Target, a peptidoglycan-binding protein from Cyanophyceae (the sequence may be one domain of it): MVYSLSQFKAVLNGLGYNLGPDGHGGNYGNLLDSYTQAAIYEFQTEHRLPSTGVLDSATIEKARQLVRNLQHSLNLAVNAQLPVNEFYGVNTVKAVMQFQKTYDLPITGIAGYAVRKCLDNIVKQQLRQQLNSQRVSV
Starting binder, a 63-residue minibinder: SEEEIEEKRKDLRDVKARKRALYEEMKKEIRAAGDTPESRALVAAIDYRTTMVNNMTLEQFLQ

Folding the sequences together gives this model.
Amino acid sequence: MVYSLSQFKAVLNGLGYNLGPDGHGGNYGNLLDSYTQAAIYEFQTEHRLPSTGVLDSATIEKARQLVRNLQHSLNLAVNAQLPVNEFYGVNTVKAVMQFQKTYDLPITGIAGYAVRKCLDNIVKQQLRQQLNSQRVSV
Amino acid sequence: SEEEIEEKRKDLRDVKARKRALYEEMKKEIRAAGDTPESRALVAAIDYRTTMVNNMTLEQFLQ
């Protein structure tokens, strides 16, 4: 599966990357401007990828992995029943909003750093509770 | 609660520090690769990101 530039910008926006003063909705879908290049460069550098500022296969695969992990975590945390399809589309936006509402976070549909940290903690807590229940059932 | 707010303020401070360092590293690499109208525009876009990070409030961070 390969992202279009517009689909990738939706992923970056959904993960909380700044795409310029006008955000994703105001940053013309298929336009690779300097704000989008800076966001790609930041994403690549943060994830120890070749920092080219352009969308390549390694960058797409890392983004797919992050979205897949997010969708899986949302299914665990709030039973979102998402298809784990690696697209940050309307269903993922809704699931993020459901998580945000459940855990009293600003309801934006954007899974930025704070949201993902909270989500990871909730999933870890559920796994610890599951393991403790197994230990008690000897 | 005040304890939850303080923990989130620490997270914000840590994220700001990491992003500032990351943006300086990015600009250093871009400048080392050459000085062109395209690289200057990219550096300016990174400077915009630095301004956004420097001015980020806790409310914005939690969004």

The site on the target is built mostly from helices. One stretch runs from S34 to E46 and offers a mixed surface: small and apolar at A38, aromatic at Y35 and Y41, acidic at E42 and E46. A second helical patch, from Y113 to C118, adds an aromatic ring, a small alanine and the positive charge of K117. Loops fill in the edges, with N18, G20 and P21 on one side, S51 on another, and P106 and T108 near the second patch.

The binder meets this surface with three helices. Helix 1 carries D11, V15, K19, L22, Y23, M26, E29 and I30. D11 pairs with K117, V15 packs against Y113, K19 pairs with E42, and the residues further along cover E42, T45 and Y41. Helix 2 places L42 over Q37 and A38, A45 against S34 and Y35, Y48 over G20, P21 and Y35, and R49 beside N18 and E42. Helix 3 and the chain end bring F61 to Y113 and A114, and L62 and Q63 to the P106 loop.

Every structure and every binding effect described here was computed; none was measured in a laboratory. Each step below made one or more replacements in the template, meaning the best design up to that point.

The first step was Y23->K, in the middle of helix 1. It is expected to reduce affinity sharply, so the template stayed as it was. Y23 had packed on the target's E42 and hydrogen-bonded to it. The variant's placement on the target could not be predicted with confidence, so no new contacts can be described for K23. Lysine could in principle attract the acidic E42, but it has no aromatic ring, and losing that ring is a likely part of the cost.

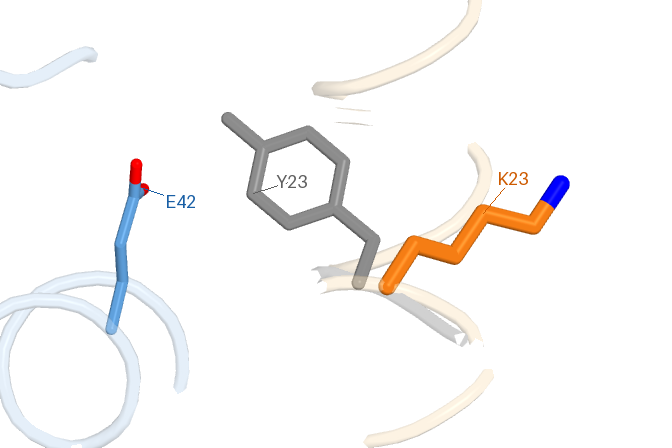
Close-up of Y23->K laid onto the earlier design's pose, with the old side chain in gray, the new one in orange and the target's E42 in blue. Each close-up shows one of several predicted models, with close polar atoms joined by dashes; some don't hold up in repeat predictions, and the text doesn't count them.

Next came E29->R, toward the end of helix 1. The predicted effect is positive, and R29 entered the template. E29 had made a hydrogen bond to the target's Y41. R29 gave that up and was left with only marginal contact to Y41, T45 and S51. The listed contacts therefore do not explain the gain. The replacement does turn a negative charge into a positive one on a binder facing an acidic stretch of the target, which may help at longer range.

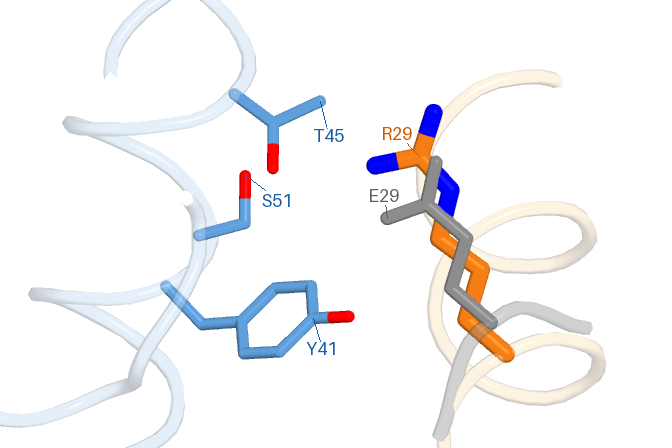
Close-up of E29->R, with the target's Y41, T45 and S51.

The following step, Y48->R, moved to helix 2. It is predicted to impair binding badly, and Y48 was kept. The tyrosine had packed across G20, P21 and Y35 of the target. R48 still lay against P21 and Y35, and it added a salt bridge to D22 and a hydrogen bond to the backbone of P21. The binder's M52 also picked up a contact with N18. On paper that is a fair exchange, yet the outcome was much worse, which suggests that the broad aromatic side chain matters more here than the new polar contacts.

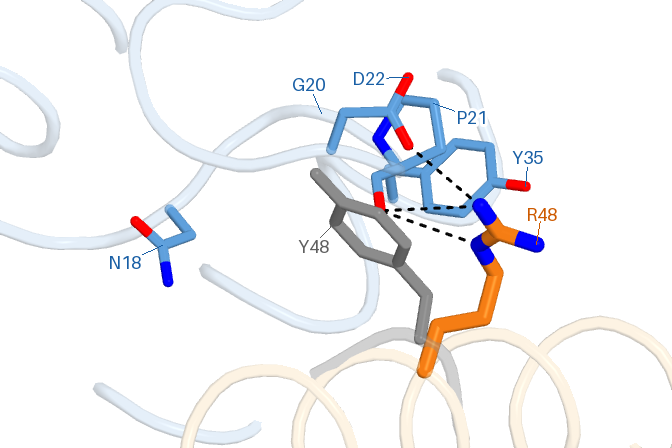
Close-up of Y48->R, with the target's N18, G20, P21, D22 and Y35.

R49->M/E59->Y paired a replacement on helix 2 with one on helix 3. Together they are expected to enhance affinity, and both joined the template. R49 had held a salt bridge with E42, a hydrogen bond to the backbone of N18, and packing on N18, A38 and A39. M49 kept only the packing on A38 and E42. At the other position, E59 had hardly met the target, while Y59 packed on P106. A plausible reading is that added apolar and aromatic contact outweighed the lost polar bonds, but the two replacements were made together and their shares cannot be separated.

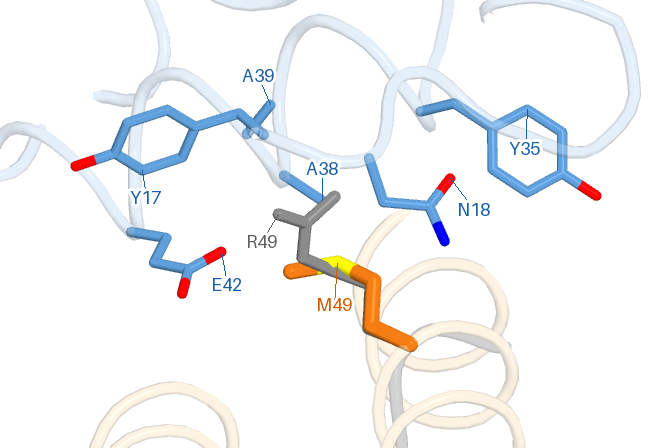
Close-up of R49->M, with the target's Y17, N18, Y35, A38, A39 and E42.

Then A45->G/Y59->E trimmed a small side chain on helix 2 and returned position 59 to its original glutamate. The pair is predicted to weaken binding greatly, so A45 and Y59 both stayed. A45 had packed on the target's S34 and Y35, and G45 left only faint contact there. E59 likewise lost the packing on P106, and M49 no longer lay against E42. Both replacements removed apolar surface from the interface, which fits the result without showing which one cost more.

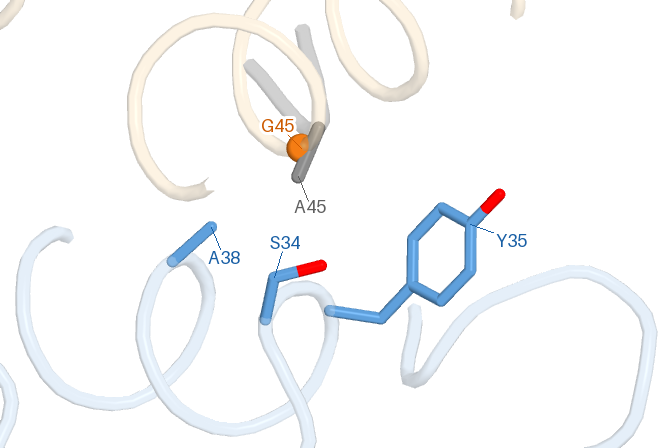
Close-up of A45->G, with the target's S34, Y35 and A38.

With L42->K/F61->Y, the replacements fell on helix 2 and helix 3. The predicted effect is strongly negative, and neither was carried forward. L42 had packed on Q37 and A38 of the target; K42 shifted to S34. F61 had covered both Y113 and A114, while Y61 kept only A114, and the binder's V15 lost its own contact with Y113. Putting a charged side chain where an apolar one had covered A38 is a likely contributor, though the loosening around Y113 may count as well.

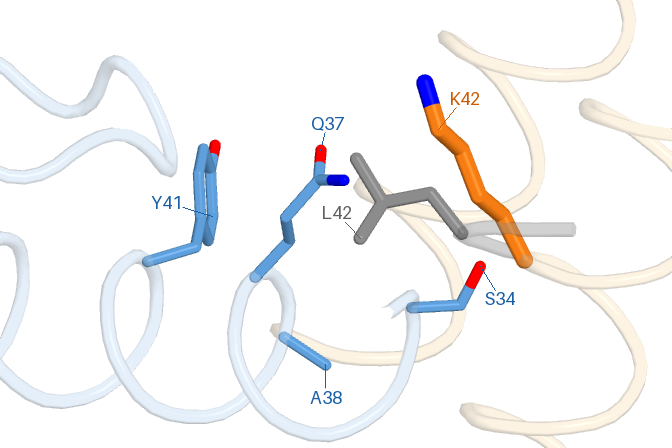
Close-up of L42->K, with the target's S34, Q37, A38 and Y41.

I46->M/Q63->I tested a longer side chain on helix 2 and an apolar one at the end of the chain. This combination is expected to reduce affinity severely, and the template did not change. M46 actually gained packing on A38 and Y41, where I46 had made little contact. I63 kept P106 but lost T108. Elsewhere the binder's I30 came away from Y41, M49 from E42 and L62 from P106. The local gain at position 46 seems to have come with a poorer fit overall, and the two replacements cannot be judged apart.

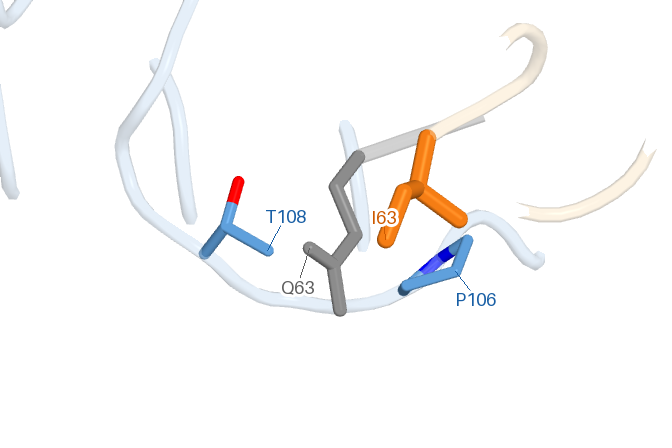
Close-up of Q63->I, with the target's P106 and T108.

At L62->F, on helix 3, the prediction showed essentially no change in binding, and L62 was retained. Leucine had packed on P106. Phenylalanine kept that contact and added A114. The extra aromatic surface was accommodated, but by itself it brought no predicted benefit.

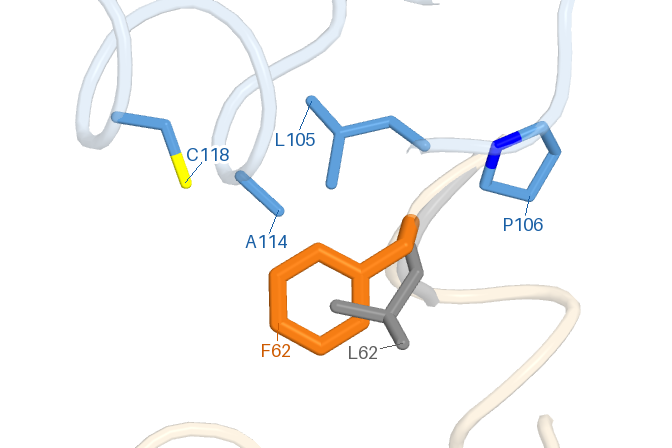
Close-up of L62->F, with the target's L105, P106, A114 and C118.

F61->I/Q63->M changed two neighbors at the end of the binder. Together they are predicted to impair binding, and both original residues stayed. F61 had packed on Y113 and A114, whereas I61 only brushed A114. M63 held on to T108 but not P106. The binder's D11 also lost its salt bridge with K117, and V15 its packing on Y113. Isoleucine cannot supply the aromatic surface that F61 offered to Y113, which probably accounts for part of the loss.

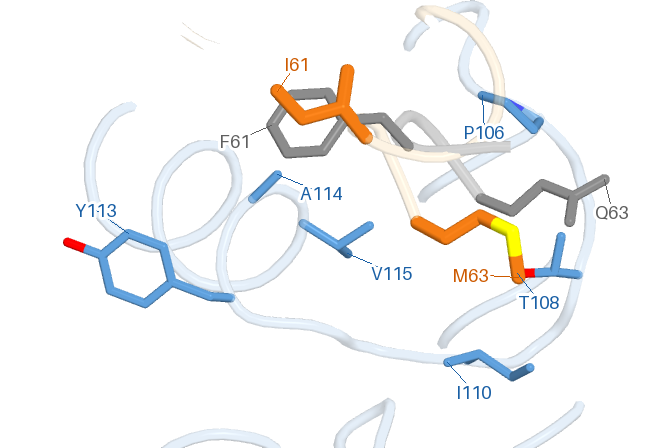
Close-up of F61->I/Q63->M, with the target's P106, T108, I110, Y113, A114 and V115.

The next step, V15->F, enlarged an apolar side chain on helix 1. It is predicted to improve binding, and F15 became part of the template. Both valine and phenylalanine packed on the target's Y113, but phenylalanine brings a larger, aromatic surface to that tyrosine. Two neighbors gained contacts as well: R18 formed a hydrogen bond to Y113, and K19 a salt bridge with E46. The better match to Y113 is a reasonable explanation, perhaps helped by those neighbors.

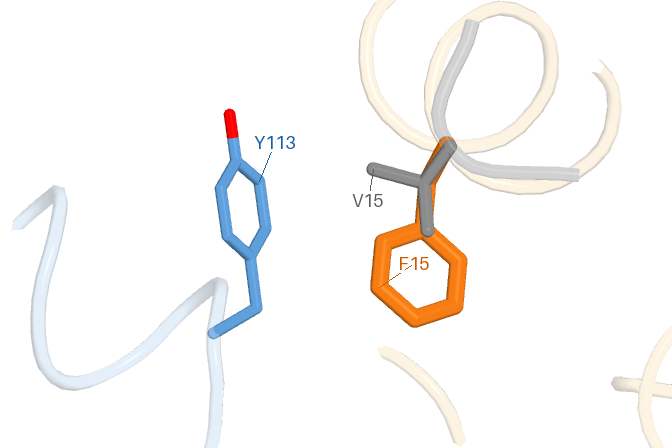
Close-up of V15->F, with the target's Y113.

Q63->H altered the last residue of the chain and nothing else. The predicted effect is negative, so Q63 remained. Glutamine and histidine both packed on P106 and T108, and no other contact was gained or lost. The contacts give no reason for the drop.

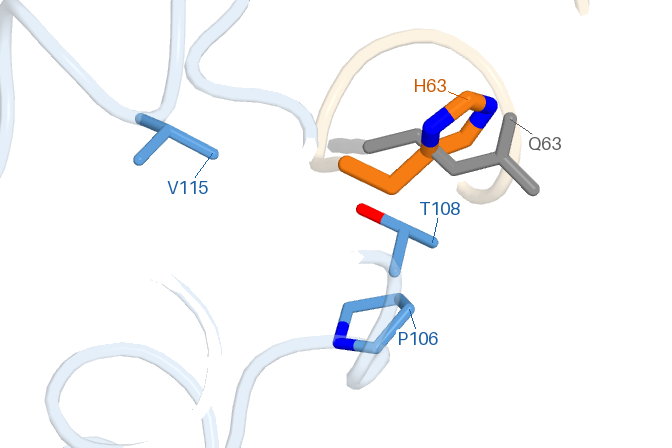
Close-up of Q63->H, with the target's P106, T108 and V115.

M26->Q/R29->E placed two replacements on helix 1, the second restoring the starting residue. The pair is expected to cut affinity heavily, and M26 and R29 were kept. M26 had packed on Y41, E42 and T45. Q26 still packed on Y41 and gained hydrogen bonds to T45 and to the backbone of Y41, but it no longer packed on E42 or T45. E29 had no steady contact with the target, and M49 traded E42 for Y35. Exchanging an apolar side chain for a polar one at position 26 probably hurt. The return to glutamate at 29 agrees with the earlier preference for arginine, but this pair does not isolate either effect.

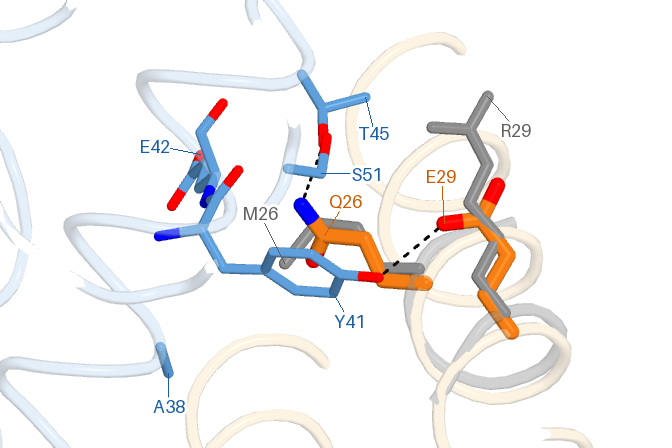
Close-up of M26->Q/R29->E, with the target's A38, Y41, E42, T45 and S51.

Y48->R/L62->I returned to position 48 on the updated template and added a change on helix 3. Together they are predicted to be highly damaging to binding, and neither was adopted. Y48 now packed on N18, G20, P21 and Y35. R48 kept only Y35, through packing and a hydrogen bond, while M52 gained N18. I62 packed on P106 just as L62 had. Y48->R alone had also been strongly unfavorable, so the lost tyrosine is the likelier main cause.

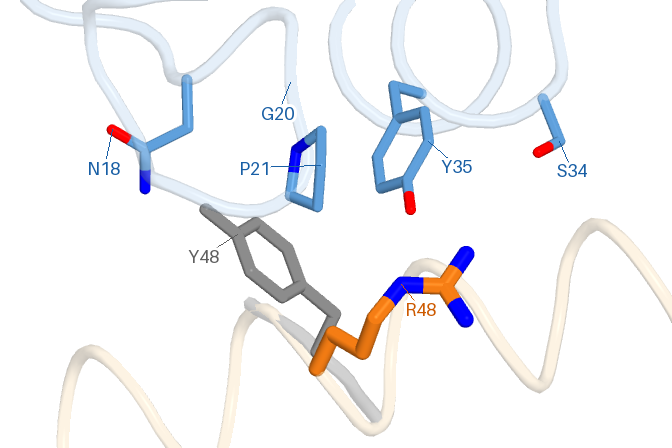
Close-up of Y48->R, with the target's N18, G20, P21, S34 and Y35.

M49->L/L62->Y again joined helix 2 with helix 3. The pair is expected to strengthen binding, and both replacements went into the template. M49 had packed on A38 and E42; L49 packed on N18 instead. L62 had packed on P106, and Y62 moved to A114 and C118. The tyrosine may contribute by bringing aromatic surface to the second helical patch, yet phenylalanine at 62 had made no real difference alone. How much each replacement adds therefore remains open.

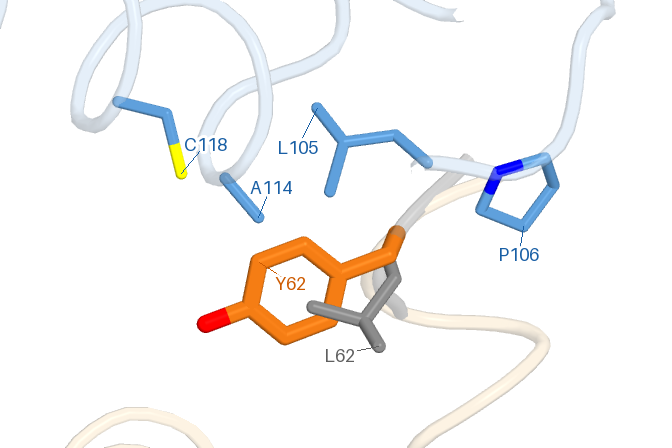
Close-up of L62->Y, with the target's L105, P106, A114 and C118.

K19->Y exchanged a charged residue on helix 1 for an aromatic one. It is predicted to reduce affinity markedly, and K19 stayed in place. The lysine had formed salt bridges with both E42 and E46 of the target, while Y19 offered a single hydrogen bond to E46. R18 also lost its hydrogen bond to Y113, and L22 its packing on E46. A neutral side chain cannot pair in charge with two acids, which is the simplest explanation.

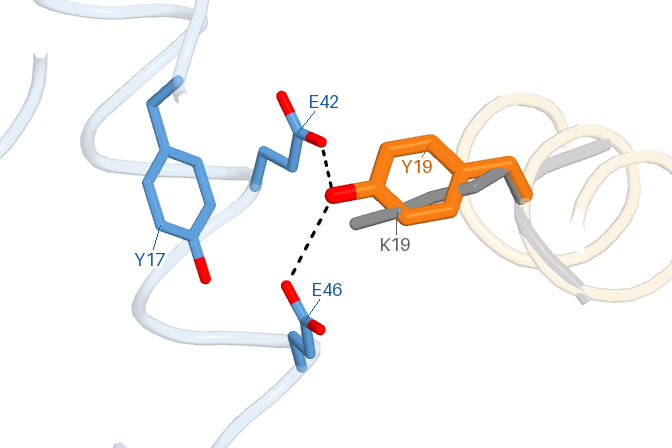
Close-up of K19->Y, with the target's Y17, E42 and E46.

L42->F/Y59->E combined a larger side chain on helix 2 with another return to glutamate on helix 3. The predicted effect is negative, and the template kept L42 and Y59. F42 retained L42's contacts with Q37 and A38 and added Y41, and R29 gained packing on Y41. E59, however, had no steady contact with the target, so the packing on P106 was gone. That loss may outweigh the gains around Y41, though a poor fit of the bulkier F42 cannot be excluded.

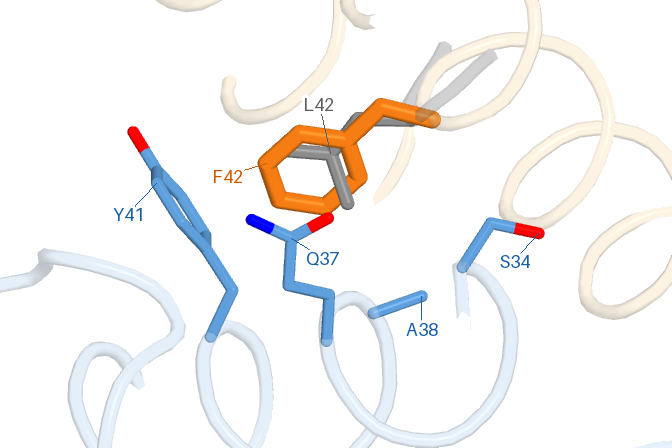
Close-up of L42->F, with the target's S34, Q37, A38 and Y41.

A45->D put an acidic side chain into the small position on helix 2. It is expected to be strongly detrimental to binding, and A45 was retained. D45 kept the packing on S34 and Y35 and added hydrogen bonds to S34 and to the backbone of Y35. More contacts, then, but a much worse prediction. The likely reason is the cost of placing a negative charge where a small apolar side chain had sat against the target.

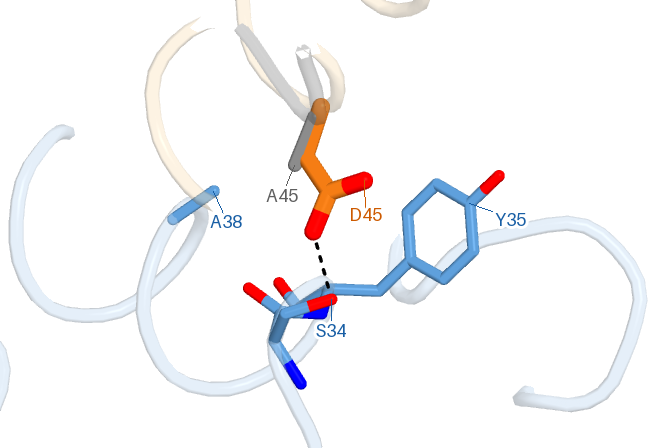
Close-up of A45->D, with the target's S34, Y35 and A38.

The best design overall is therefore the template that came out of M49->L/L62->Y. It differs from the start by V15->F, E29->R, R49->L, E59->Y and L62->Y, and its predicted binding is much better than that of the starting design. In its modelled complex, R29 forms a hydrogen bond to S51.

Best design: SEEEIEEKRKDLRDFKARKRALYEEMKKRIRAAGDTPESRALVAAIDYLTTMVNNMTLYQFYQ

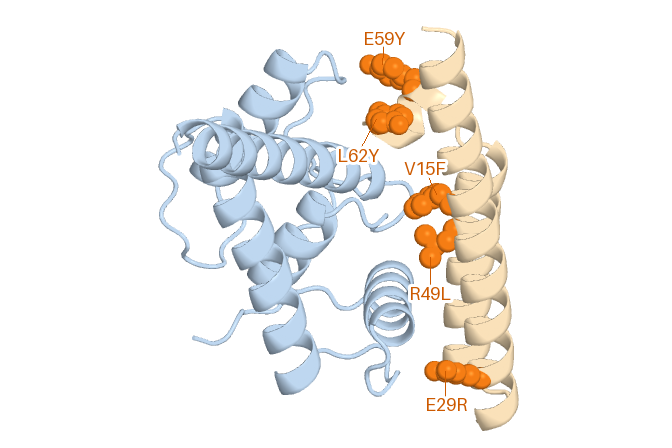
The whole complex of the best design, with the target in pale blue, the binder in pale orange and the side chains that differ from the start as orange spheres.

What the predictions favor on this target is a largely apolar and aromatic interface with a few well-placed charges. On helix 1, position 15 wants a large aromatic side chain against Y113, and F15 was preferred to valine. Position 19 wants a positive charge facing E42 and E46, and tyrosine was a poor substitute for lysine. Y23 should stay beside E42, at least in preference to lysine. Position 29 favors arginine over glutamate, although the contacts do not fully say why. M26 looks best left apolar, with the caution that glutamine was tried only alongside a change at 29.

On helix 2, Y48 stands out: arginine failed there both alone and in company, despite making polar contacts of its own. Position 45 wants a small apolar side chain; aspartate was clearly unfavorable, and glycine did badly in a pair. L42 is the safest choice over Q37 and A38, since lysine and phenylalanine both appeared in losing pairs. Position 49 accepted methionine and then leucine in place of arginine, each time with a helpful or neutral partner that cannot be ruled out as the source of the gain.

On helix 3, F61 suits Y113 and A114, and neither tyrosine nor isoleucine fared well in combination. Tyrosine at 59 reaches P106, and both pairs that put glutamate back lost ground. Position 62 tolerates leucine or phenylalanine equally, and tyrosine there belongs to the best design. At the chain end, Q63 is worth keeping, as histidine alone was worse.

The main things to avoid are charge at the apolar positions on helix 2, loss of aromatic surface near Y113 and the G20-P21 loop, and loss of positive charge opposite E42 and E46. A new hydrogen bond or salt bridge is not enough by itself: several replacements gained one and were still predicted to bind much less well.